Student: The target is a 2-isopropylmalate synthase LeuA allosteric (dimerisation) domain-containing protein from Paenibacillaceae: MKDWRNITIEGIGSIEKVVAEFNVWPDHRLSISKFKVKIREKKSGSFFGTANVAVKSQIDGEPDWISGSGDTVAEALEDTVRNFLSTLDGFSELLEDDFIWADLYDF

The starting nanobody, numbered sequentially, is: QLQLVESGGGLVQAGGSLRLSCTASGSTGQMGWFRQGPGKEREFVASINRSGFVTYYVDSVKGRFTISRDNAKNTLYLQMNSLKSEDTAVYYCAAITKPFTDEYDHWGKGTRVTVSS

Predicted complex (target, then binder):
Amino acid sequence: MKDWRNITIEGIGSIEKVVAEFNVWPDHRLSISKFKVKIREKKSGSFFGTANVAVKSQIDGEPDWISGSGDTVAEALEDTVRNFLSTLDGFSELLEDDFIWADLYDF
Amino acid sequence: QLQLVESGGGLVQAGGSLRLSCTASGSTGQMGWFRQGPGKEREFVASINRSGFVTYYVDSVKGRFTISRDNAKNTLYLQMNSLKSEDTAVYYCAAITKPFTDEYDHWGKGTRVTVSS
Repeated sequence: MKDWRNITIEGIGSIEKVVAEFNVWPDHRLSISKFKVKIREKKSGSFFGTANVAVKSQIDGEPDWISGSGDTVAEALEDTVRNFLSTLDGFSELLEDDFIWADLYDF
Repeated sequence: QLQLVESGGGLVQAGGSLRLSCTASGSTGQMGWFRQGPGKEREFVASINRSGFVTYYVDSVKGRFTISRDNAKNTLYLQMNSLKSEDTAVYYCAAITKPFTDEYDHWGKGTRVTVSS
């Protein structure tokens, strides 16, 4: 049986399986309304999540992109969202301009 | 090309402490420490995101090892306390330089840590 993990095609470096995409609505204390989390299945069978939003690091102003992981889609989602929220802990006030957004197709 | 250079390895008695450093030649995203013991496959030890707010540890080192970074010096650290003989390994620094992936794309050559009883 052909498994997508084992596909090898000349000229192709890698293949990723995207298994879910979630809309996430923060509560009113954040200055943003909605962001997305994309969940990829790893070759190991575990899951990897990325968000299309990051806060600008207070150290150098660059985006603090994060990821999450888990043995299930739900665990990877929760880990990703919690990791995103943890990057906000150093801010006394969050403004819309404190966030950077990835292209919807490139996260 | 990004270069990663580990230092701080050596011989230490069980129960002792050691601090590893890894100097990067430029800025990086997520960084991590891996180790390879004699006759074993390389295993994950710890990782830290770019800002330093998000860390992960393999269970066998939780509470004993602390990963940190100083982005002004482009330096990654691993503080290793309460060392055990099973911590004996070559320790590798690694970095992820592209966003939205968990694949480490740059590796150091390693530094040897030997824990004697």

Tutor: All structures and binding effects here are predictions, with no binder made or tested.

Student: What does p.Asn49Arg + p.Val54Met do to the nanobody?

Tutor: The calculation disfavors it, so the starting design remains the current lead. Asn49 hydrogen-bonds to target Asp64 and Val54 rests against target Asn83, but the mutant cannot be placed reliably. Either longer side chain may crowd this patch.

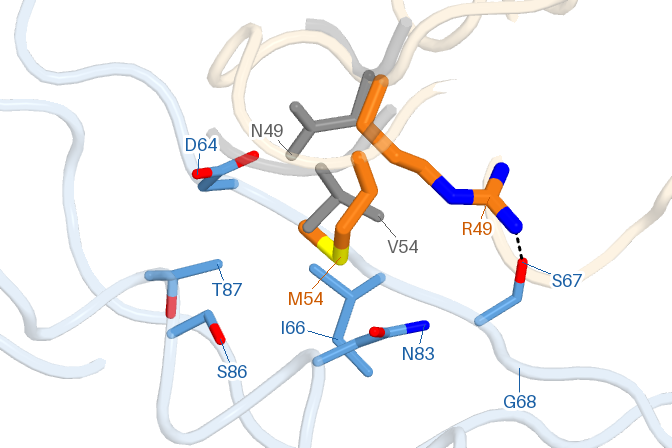
Mutations p.Asn49Arg + p.Val54Met near target Asp64 and Asn83, with old side chains gray, new ones orange and target residues blue. The close-ups each come from a single predicted structure, whose polar contacts are dashed; the text goes by what most predictions agree on, which may be fewer bonds.

Student: What about p.Thr55Ile + p.Phe100Tyr?

Tutor: That is expected to enhance affinity, and both are kept. Position 55 makes no stable contact either way. The ring at 100, now carrying a hydroxyl, stays against target Trp65, Ala102, Asp106 and Phe107 but leaves Thr50. These contacts don't explain the gain.

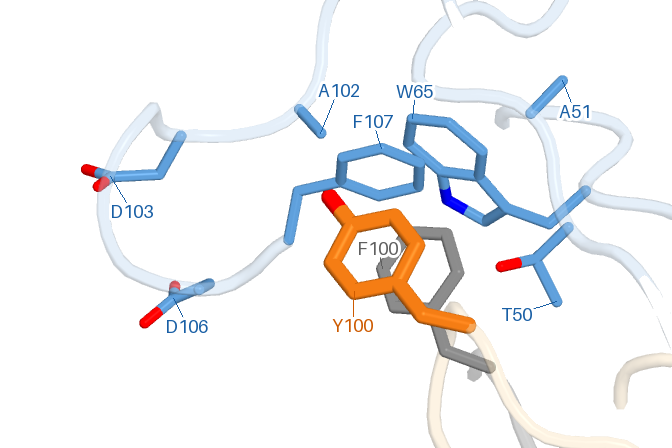
Mutation p.Phe100Tyr among target Thr50, Trp65, Asp106 and Phe107.

Student: And p.Asp102Ile?

Tutor: Predicted affinity is about unchanged, so Asp102 stays. Isoleucine still touches target Phe48 and trades the salt bridge to target Lys42 for packing, suggesting that the charge pair is replaceable.

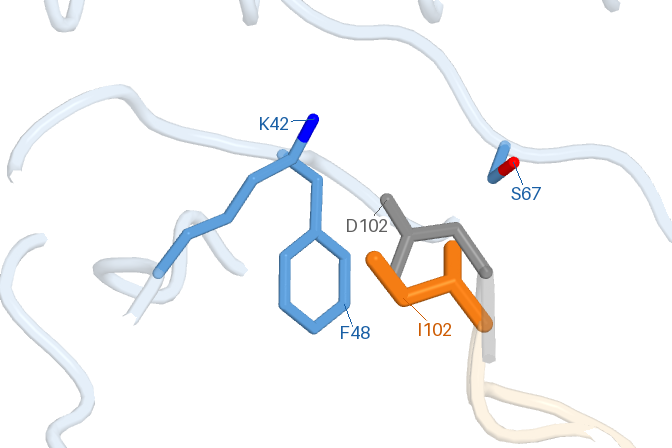
Mutation p.Asp102Ile beside target Lys42 and Phe48.

Student: How does p.Val54Thr fare?

Tutor: It is strongly disfavored by the calculation. Threonine swaps a valine methyl for a hydroxyl beside target Asn83. That hydroxyl may lack a partner, but the mutant's placement is too uncertain to tell.

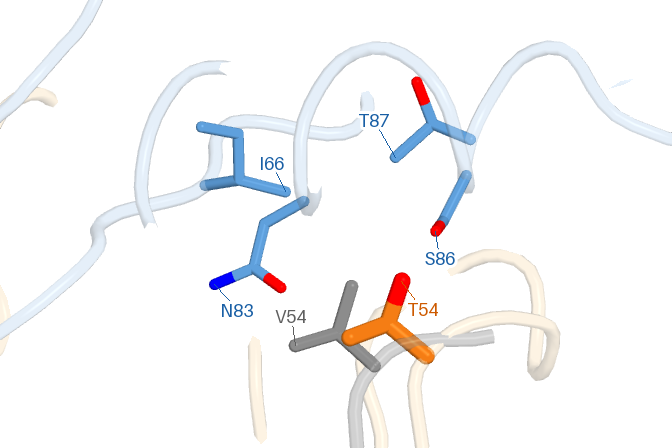
Mutation p.Val54Thr near target Ile66 and Asn83.

Student: What comes of p.Tyr56Asn + p.Asp102Tyr?

Tutor: Expected affinity falls. Tyr56 hydrogen-bonds to target Asp79 and Asn83, which the shorter asparagine apparently cannot reach. Tyr102 lies against target Lys42 and Phe48 without the salt bridge. Either mutation could contribute.

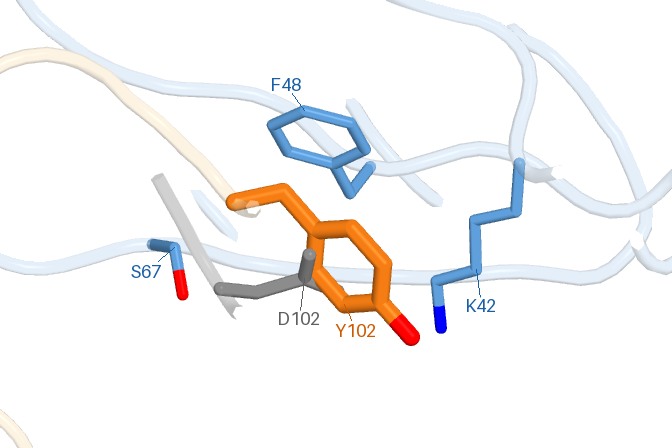
Mutation p.Asp102Tyr beside target Lys42 and Phe48.

Student: What happens with p.Phe53Arg?

Tutor: The calculation favors it, making it the current lead. Arginine keeps phenylalanine's contacts with target Ser86 and Thr87 and also reaches Asp89. A positive charge plausibly suits this polar, acidic patch, though no salt bridge appears.

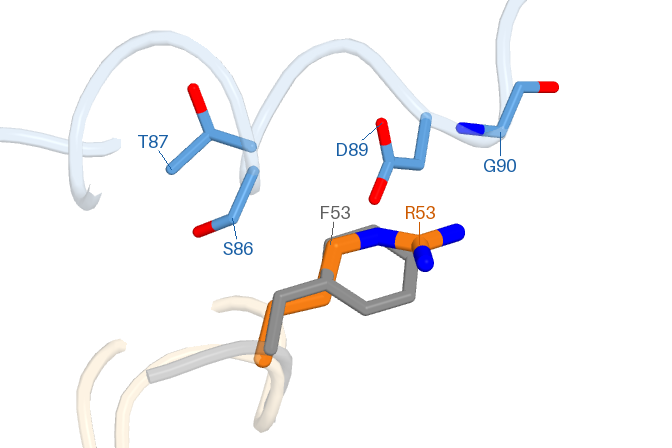
Mutation p.Phe53Arg near target Ser86, Thr87 and Asp89.

Student: How about p.Lys98Ile + p.Tyr100Phe?

Tutor: This pair is expected to reduce affinity. Neither residue at 98 holds a steady contact. Phe100 regains target Thr50, but binder Arg50 loses its backbone hydrogen bond to target Asp64.

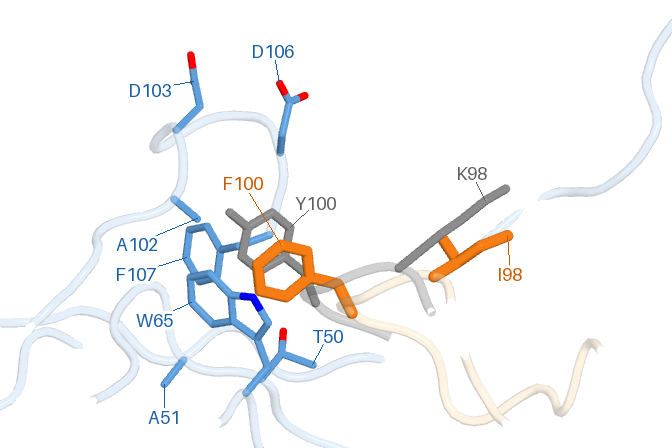
Mutations p.Lys98Ile + p.Tyr100Phe with target Thr50, Trp65 and Phe107.

Student: And p.Gln30Asp + p.Tyr100Phe?

Tutor: It too is disfavored. Position 30 only grazes target Ser67 either way. Binder Arg53 gains a hydrogen bond to the target's Asp89 backbone, but the same Arg50 bond disappears. The shared Phe100 is a suspect, although neither round isolates it.

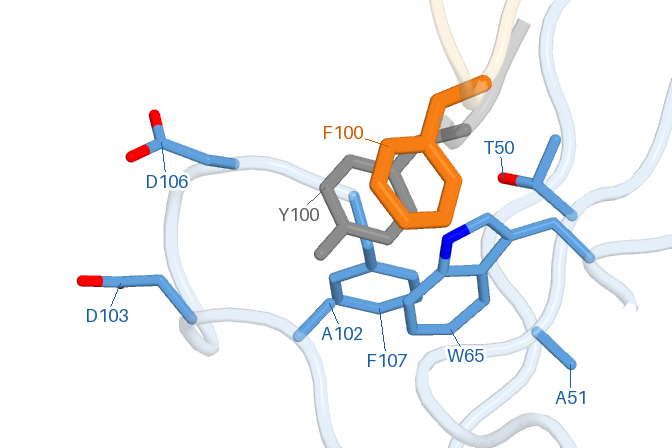
Mutation p.Tyr100Phe among target Thr50, Trp65 and Asp106.

Student: What does p.Asn49Leu + p.Arg53His give?

Tutor: Lower predicted affinity. Leu49 touches target Ile66 and Asn83 but cannot hydrogen-bond to Asp64, and His53 retains only target Ser86. Binder Gln30 gains a bond to target Ser67, while binder Val54 loses its packing and Tyr56 its hydrogen bonds.

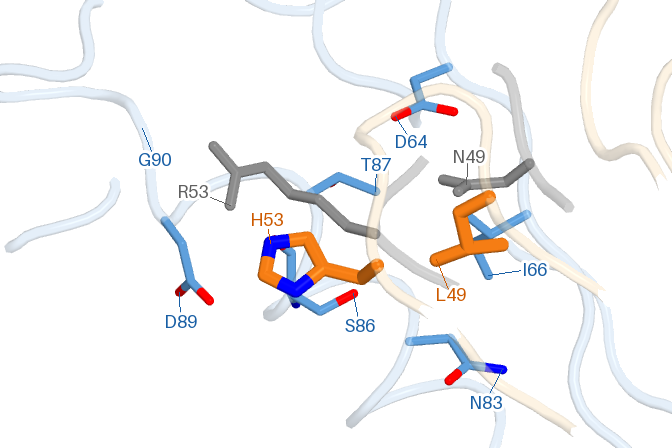
Mutations p.Asn49Leu + p.Arg53His near target Asp64, Ile66 and Ser86.

Student: And the round with p.Arg53Ser + p.Val54Asn?

Tutor: It is favored by the calculation, and both carry forward. Ser53 touches only target Ser86, but Asn54 adds a hydrogen bond to the target's Asn83 backbone while preserving the packing there. Binder Arg50 also settles against target Asp64. The new bond may outweigh the lost arginine contacts, though the mutations aren't separated.

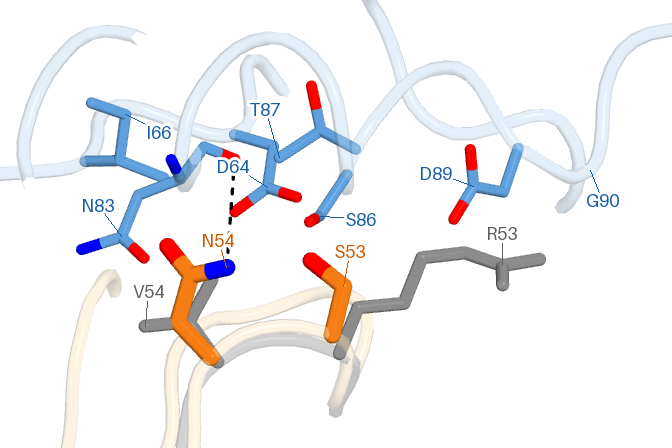
Mutations p.Arg53Ser + p.Val54Asn near target Asn83, Ser86 and Asp89.

Student: What is the effect of p.Gln30Asn?

Tutor: It is expected to enhance affinity and joins the current lead. The shorter amide brushes target Trp65 as well as Ser67, but such faint contacts hardly explain the gain.

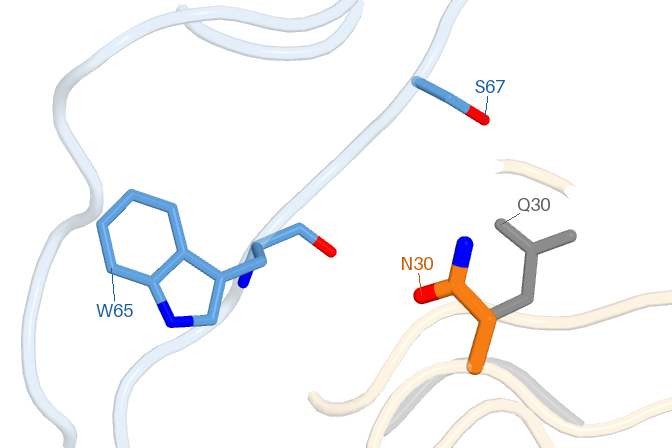
Mutation p.Gln30Asn beside target Trp65 and Ser67.

Student: What about p.Asn49Asp?

Tutor: The calculation strongly disfavors it. Its hydrogen bond to target Asp64 goes, as do those from binder Ser51 and the Arg50 backbone, although Arg50 gains a salt bridge there. A carboxylate facing another probably disrupts the network.

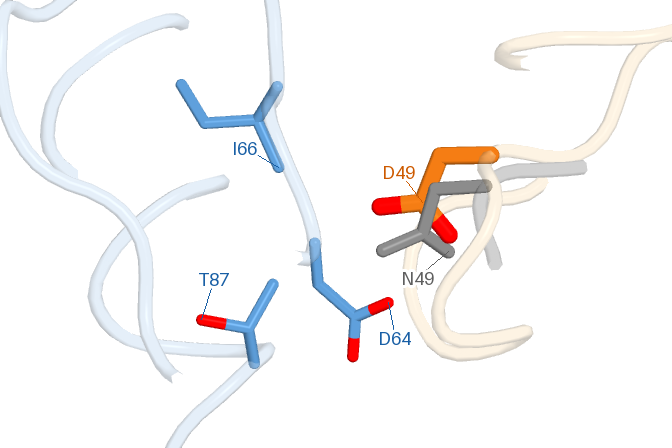
Mutation p.Asn49Asp near target Asp64, Ile66 and Thr87.

Student: How does p.Ser53Arg + p.Tyr100Phe do?

Tutor: Expected affinity drops sharply. Arg53 bonds to the target's Ser86 backbone and Phe100 regains target Thr50. However, binder Asn49 leaves target Ile66, and binder Arg50 loses its packing and backbone bond to target Asp64. That bond has vanished in each round restoring Phe100.

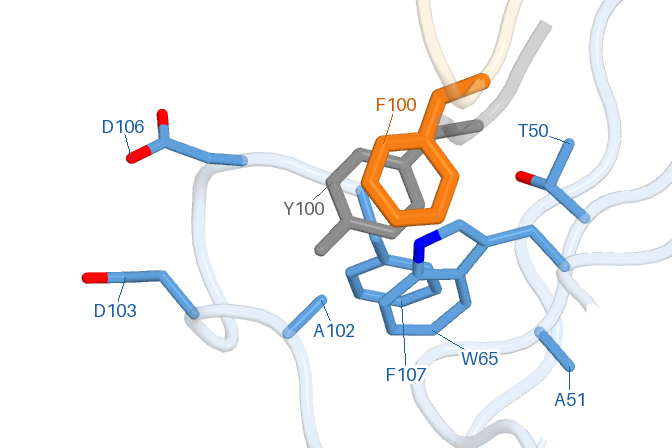
Mutation p.Tyr100Phe with target Thr50, Trp65 and Phe107.

Student: And p.Tyr56Phe?

Tutor: It is disfavored. Without its hydroxyl, the ring cannot hydrogen-bond to target Asp79 and Asn83 and merely skims the latter. Binder residues 49 to 51 lose contacts too, so the hydroxyl may steady the wider interface.

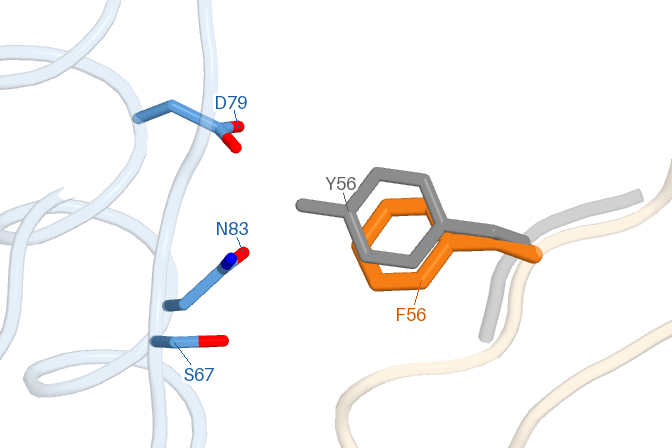
Mutation p.Tyr56Phe beside target Asp79 and Asn83.

Student: What follows from p.Asn54Asp?

Tutor: A large predicted loss of affinity. Aspartate still rests on target Asn83, but the backbone hydrogen bond is gone, presumably because a carbonyl needs a donor, which asparagine has and aspartate lacks.

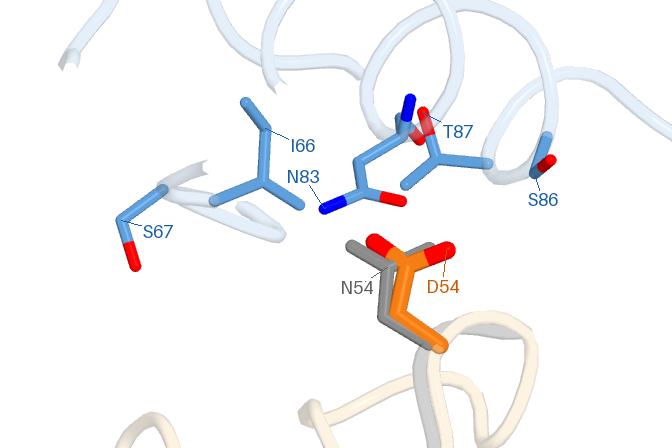
Mutation p.Asn54Asp near target Ile66 and Asn83.

Student: And p.Asn54Ser?

Tutor: That is also heavily disfavored. Serine touches and hydrogen-bonds to target Asn83, but no longer bonds to its backbone. The donor's reach and exact partner seem to matter.

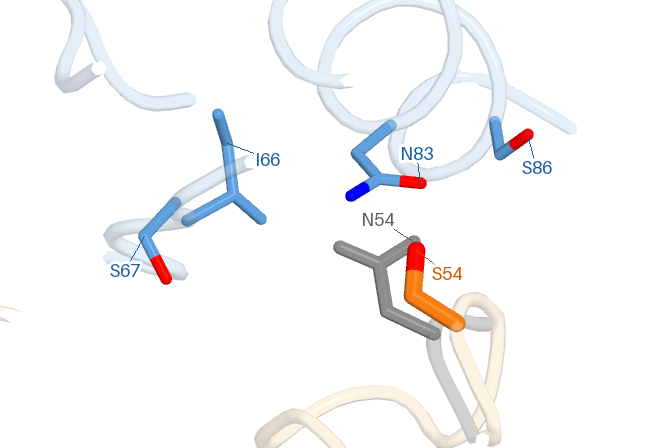
Mutation p.Asn54Ser near target Asn83 and Ser86.

Student: How about p.Ser51Lys + p.Pro99Tyr?

Tutor: It is expected to reduce affinity greatly. Lys51 bonds to the target backbone at Thr87 and Asp89, and Tyr99 extends from target Trp65 to Ala102, Asp103 and Asp106. Yet binder residues 49 to 51 lose their hydrogen bonds to target Asp64. The added contacts, including an Arg50 salt bridge to that aspartate, apparently cannot compensate.

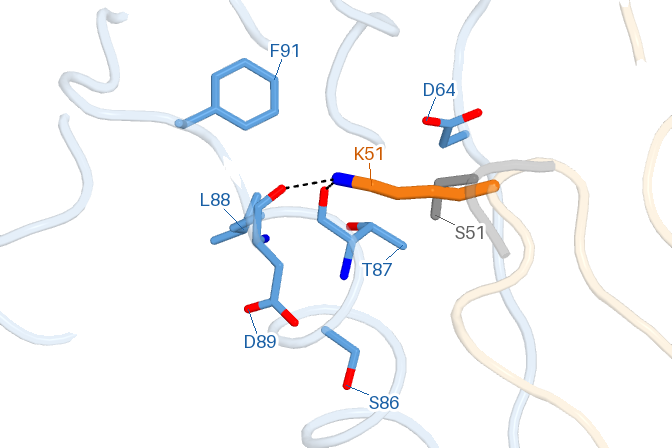
Mutation p.Ser51Lys near target Asp64, Thr87 and Asp89.

Student: What does p.Ser53Leu do?

Tutor: The calculation disfavors it by a wide margin. Contact shifts from target Ser86 to Thr87, and binder Asn54 trades its bond to the target's Asn83 backbone for one to Ser86. Leucine may cost most by displacing its neighbor.

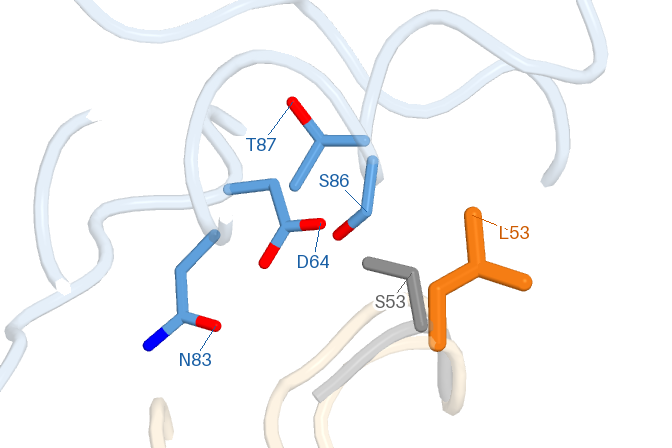
Mutation p.Ser53Leu near target Asn83, Ser86 and Thr87.

Student: And p.Ser51Asp + p.Tyr56Trp?

Tutor: Predicted affinity is much lower. Asp51 keeps its backbone bond to target Asp64 but replaces serine's side-chain bond with a like charge close by. Trp56 loses tyrosine's hydrogen bonds and finds no lasting contact. Both plausibly hurt.

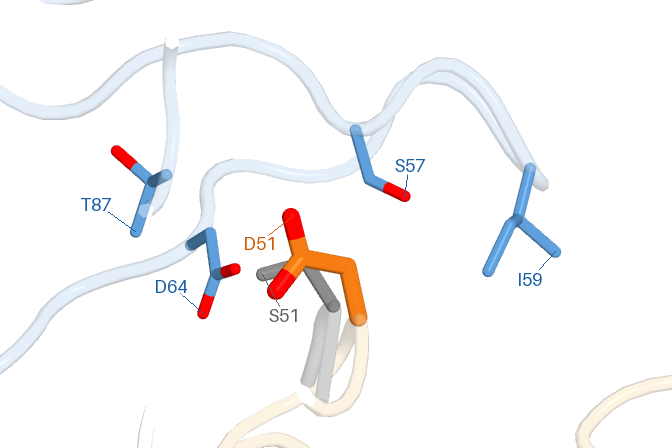
Mutation p.Ser51Asp near target Asp64 and Thr87.

Student: Which design comes out best overall?

Tutor: The one carrying p.Gln30Asn + p.Phe53Ser + p.Val54Asn + p.Thr55Ile + p.Phe100Tyr, which the calculation strongly favors over the start: QLQLVESGGGLVQAGGSLRLSCTASGSTGNMGWFRQGPGKEREFVASINRSGSNIYYVDSVKGRFTISRDNAKNTLYLQMNSLKSEDTAVYYCAAITKPYTDEYDHWGKGTRVTVSS

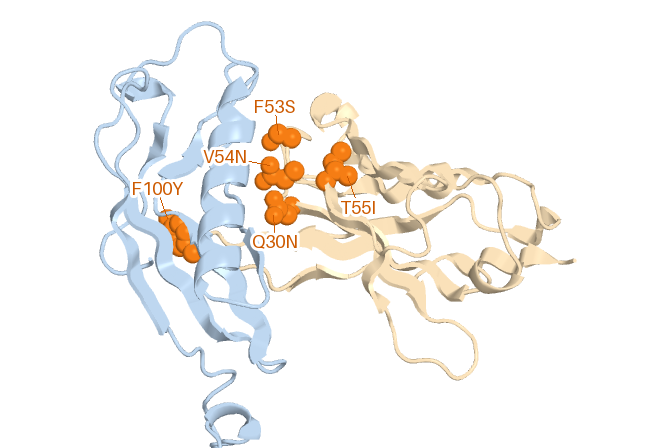
The final complex, with the target pale blue, the binder pale orange and side chains that differ from the start as orange spheres.

Student: So what does this target want from a binder?

Tutor: The predictions favor precisely placed, neutral hydrogen-bonding groups. Binder Asn49, Ser51 and the Arg50 backbone engage target Asp64, while the Arg50 side chain pairs with target Asp60. Binder Asn54 bonds to the target's Asn83 backbone, and binder Tyr56 offers its hydroxyl to target Asp79 and Asn83.

Binder Pro99 and Tyr100 cover target Trp65. Tyrosine appears preferable to phenylalanine at 100, though that swap never occurs alone. Elsewhere on the binder, asparagine beats glutamine at 30, serine beats leucine at 53 beside Asn54, and 102 accepts aspartate or isoleucine.

The predictions argue against aspartate at 49, 54 and probably 51, against serine or threonine at 54, and against removing the hydroxyl at 56. They also disfavor larger side chains that add contacts at the expense of the hydrogen bonds to target Asp64 and Asn83.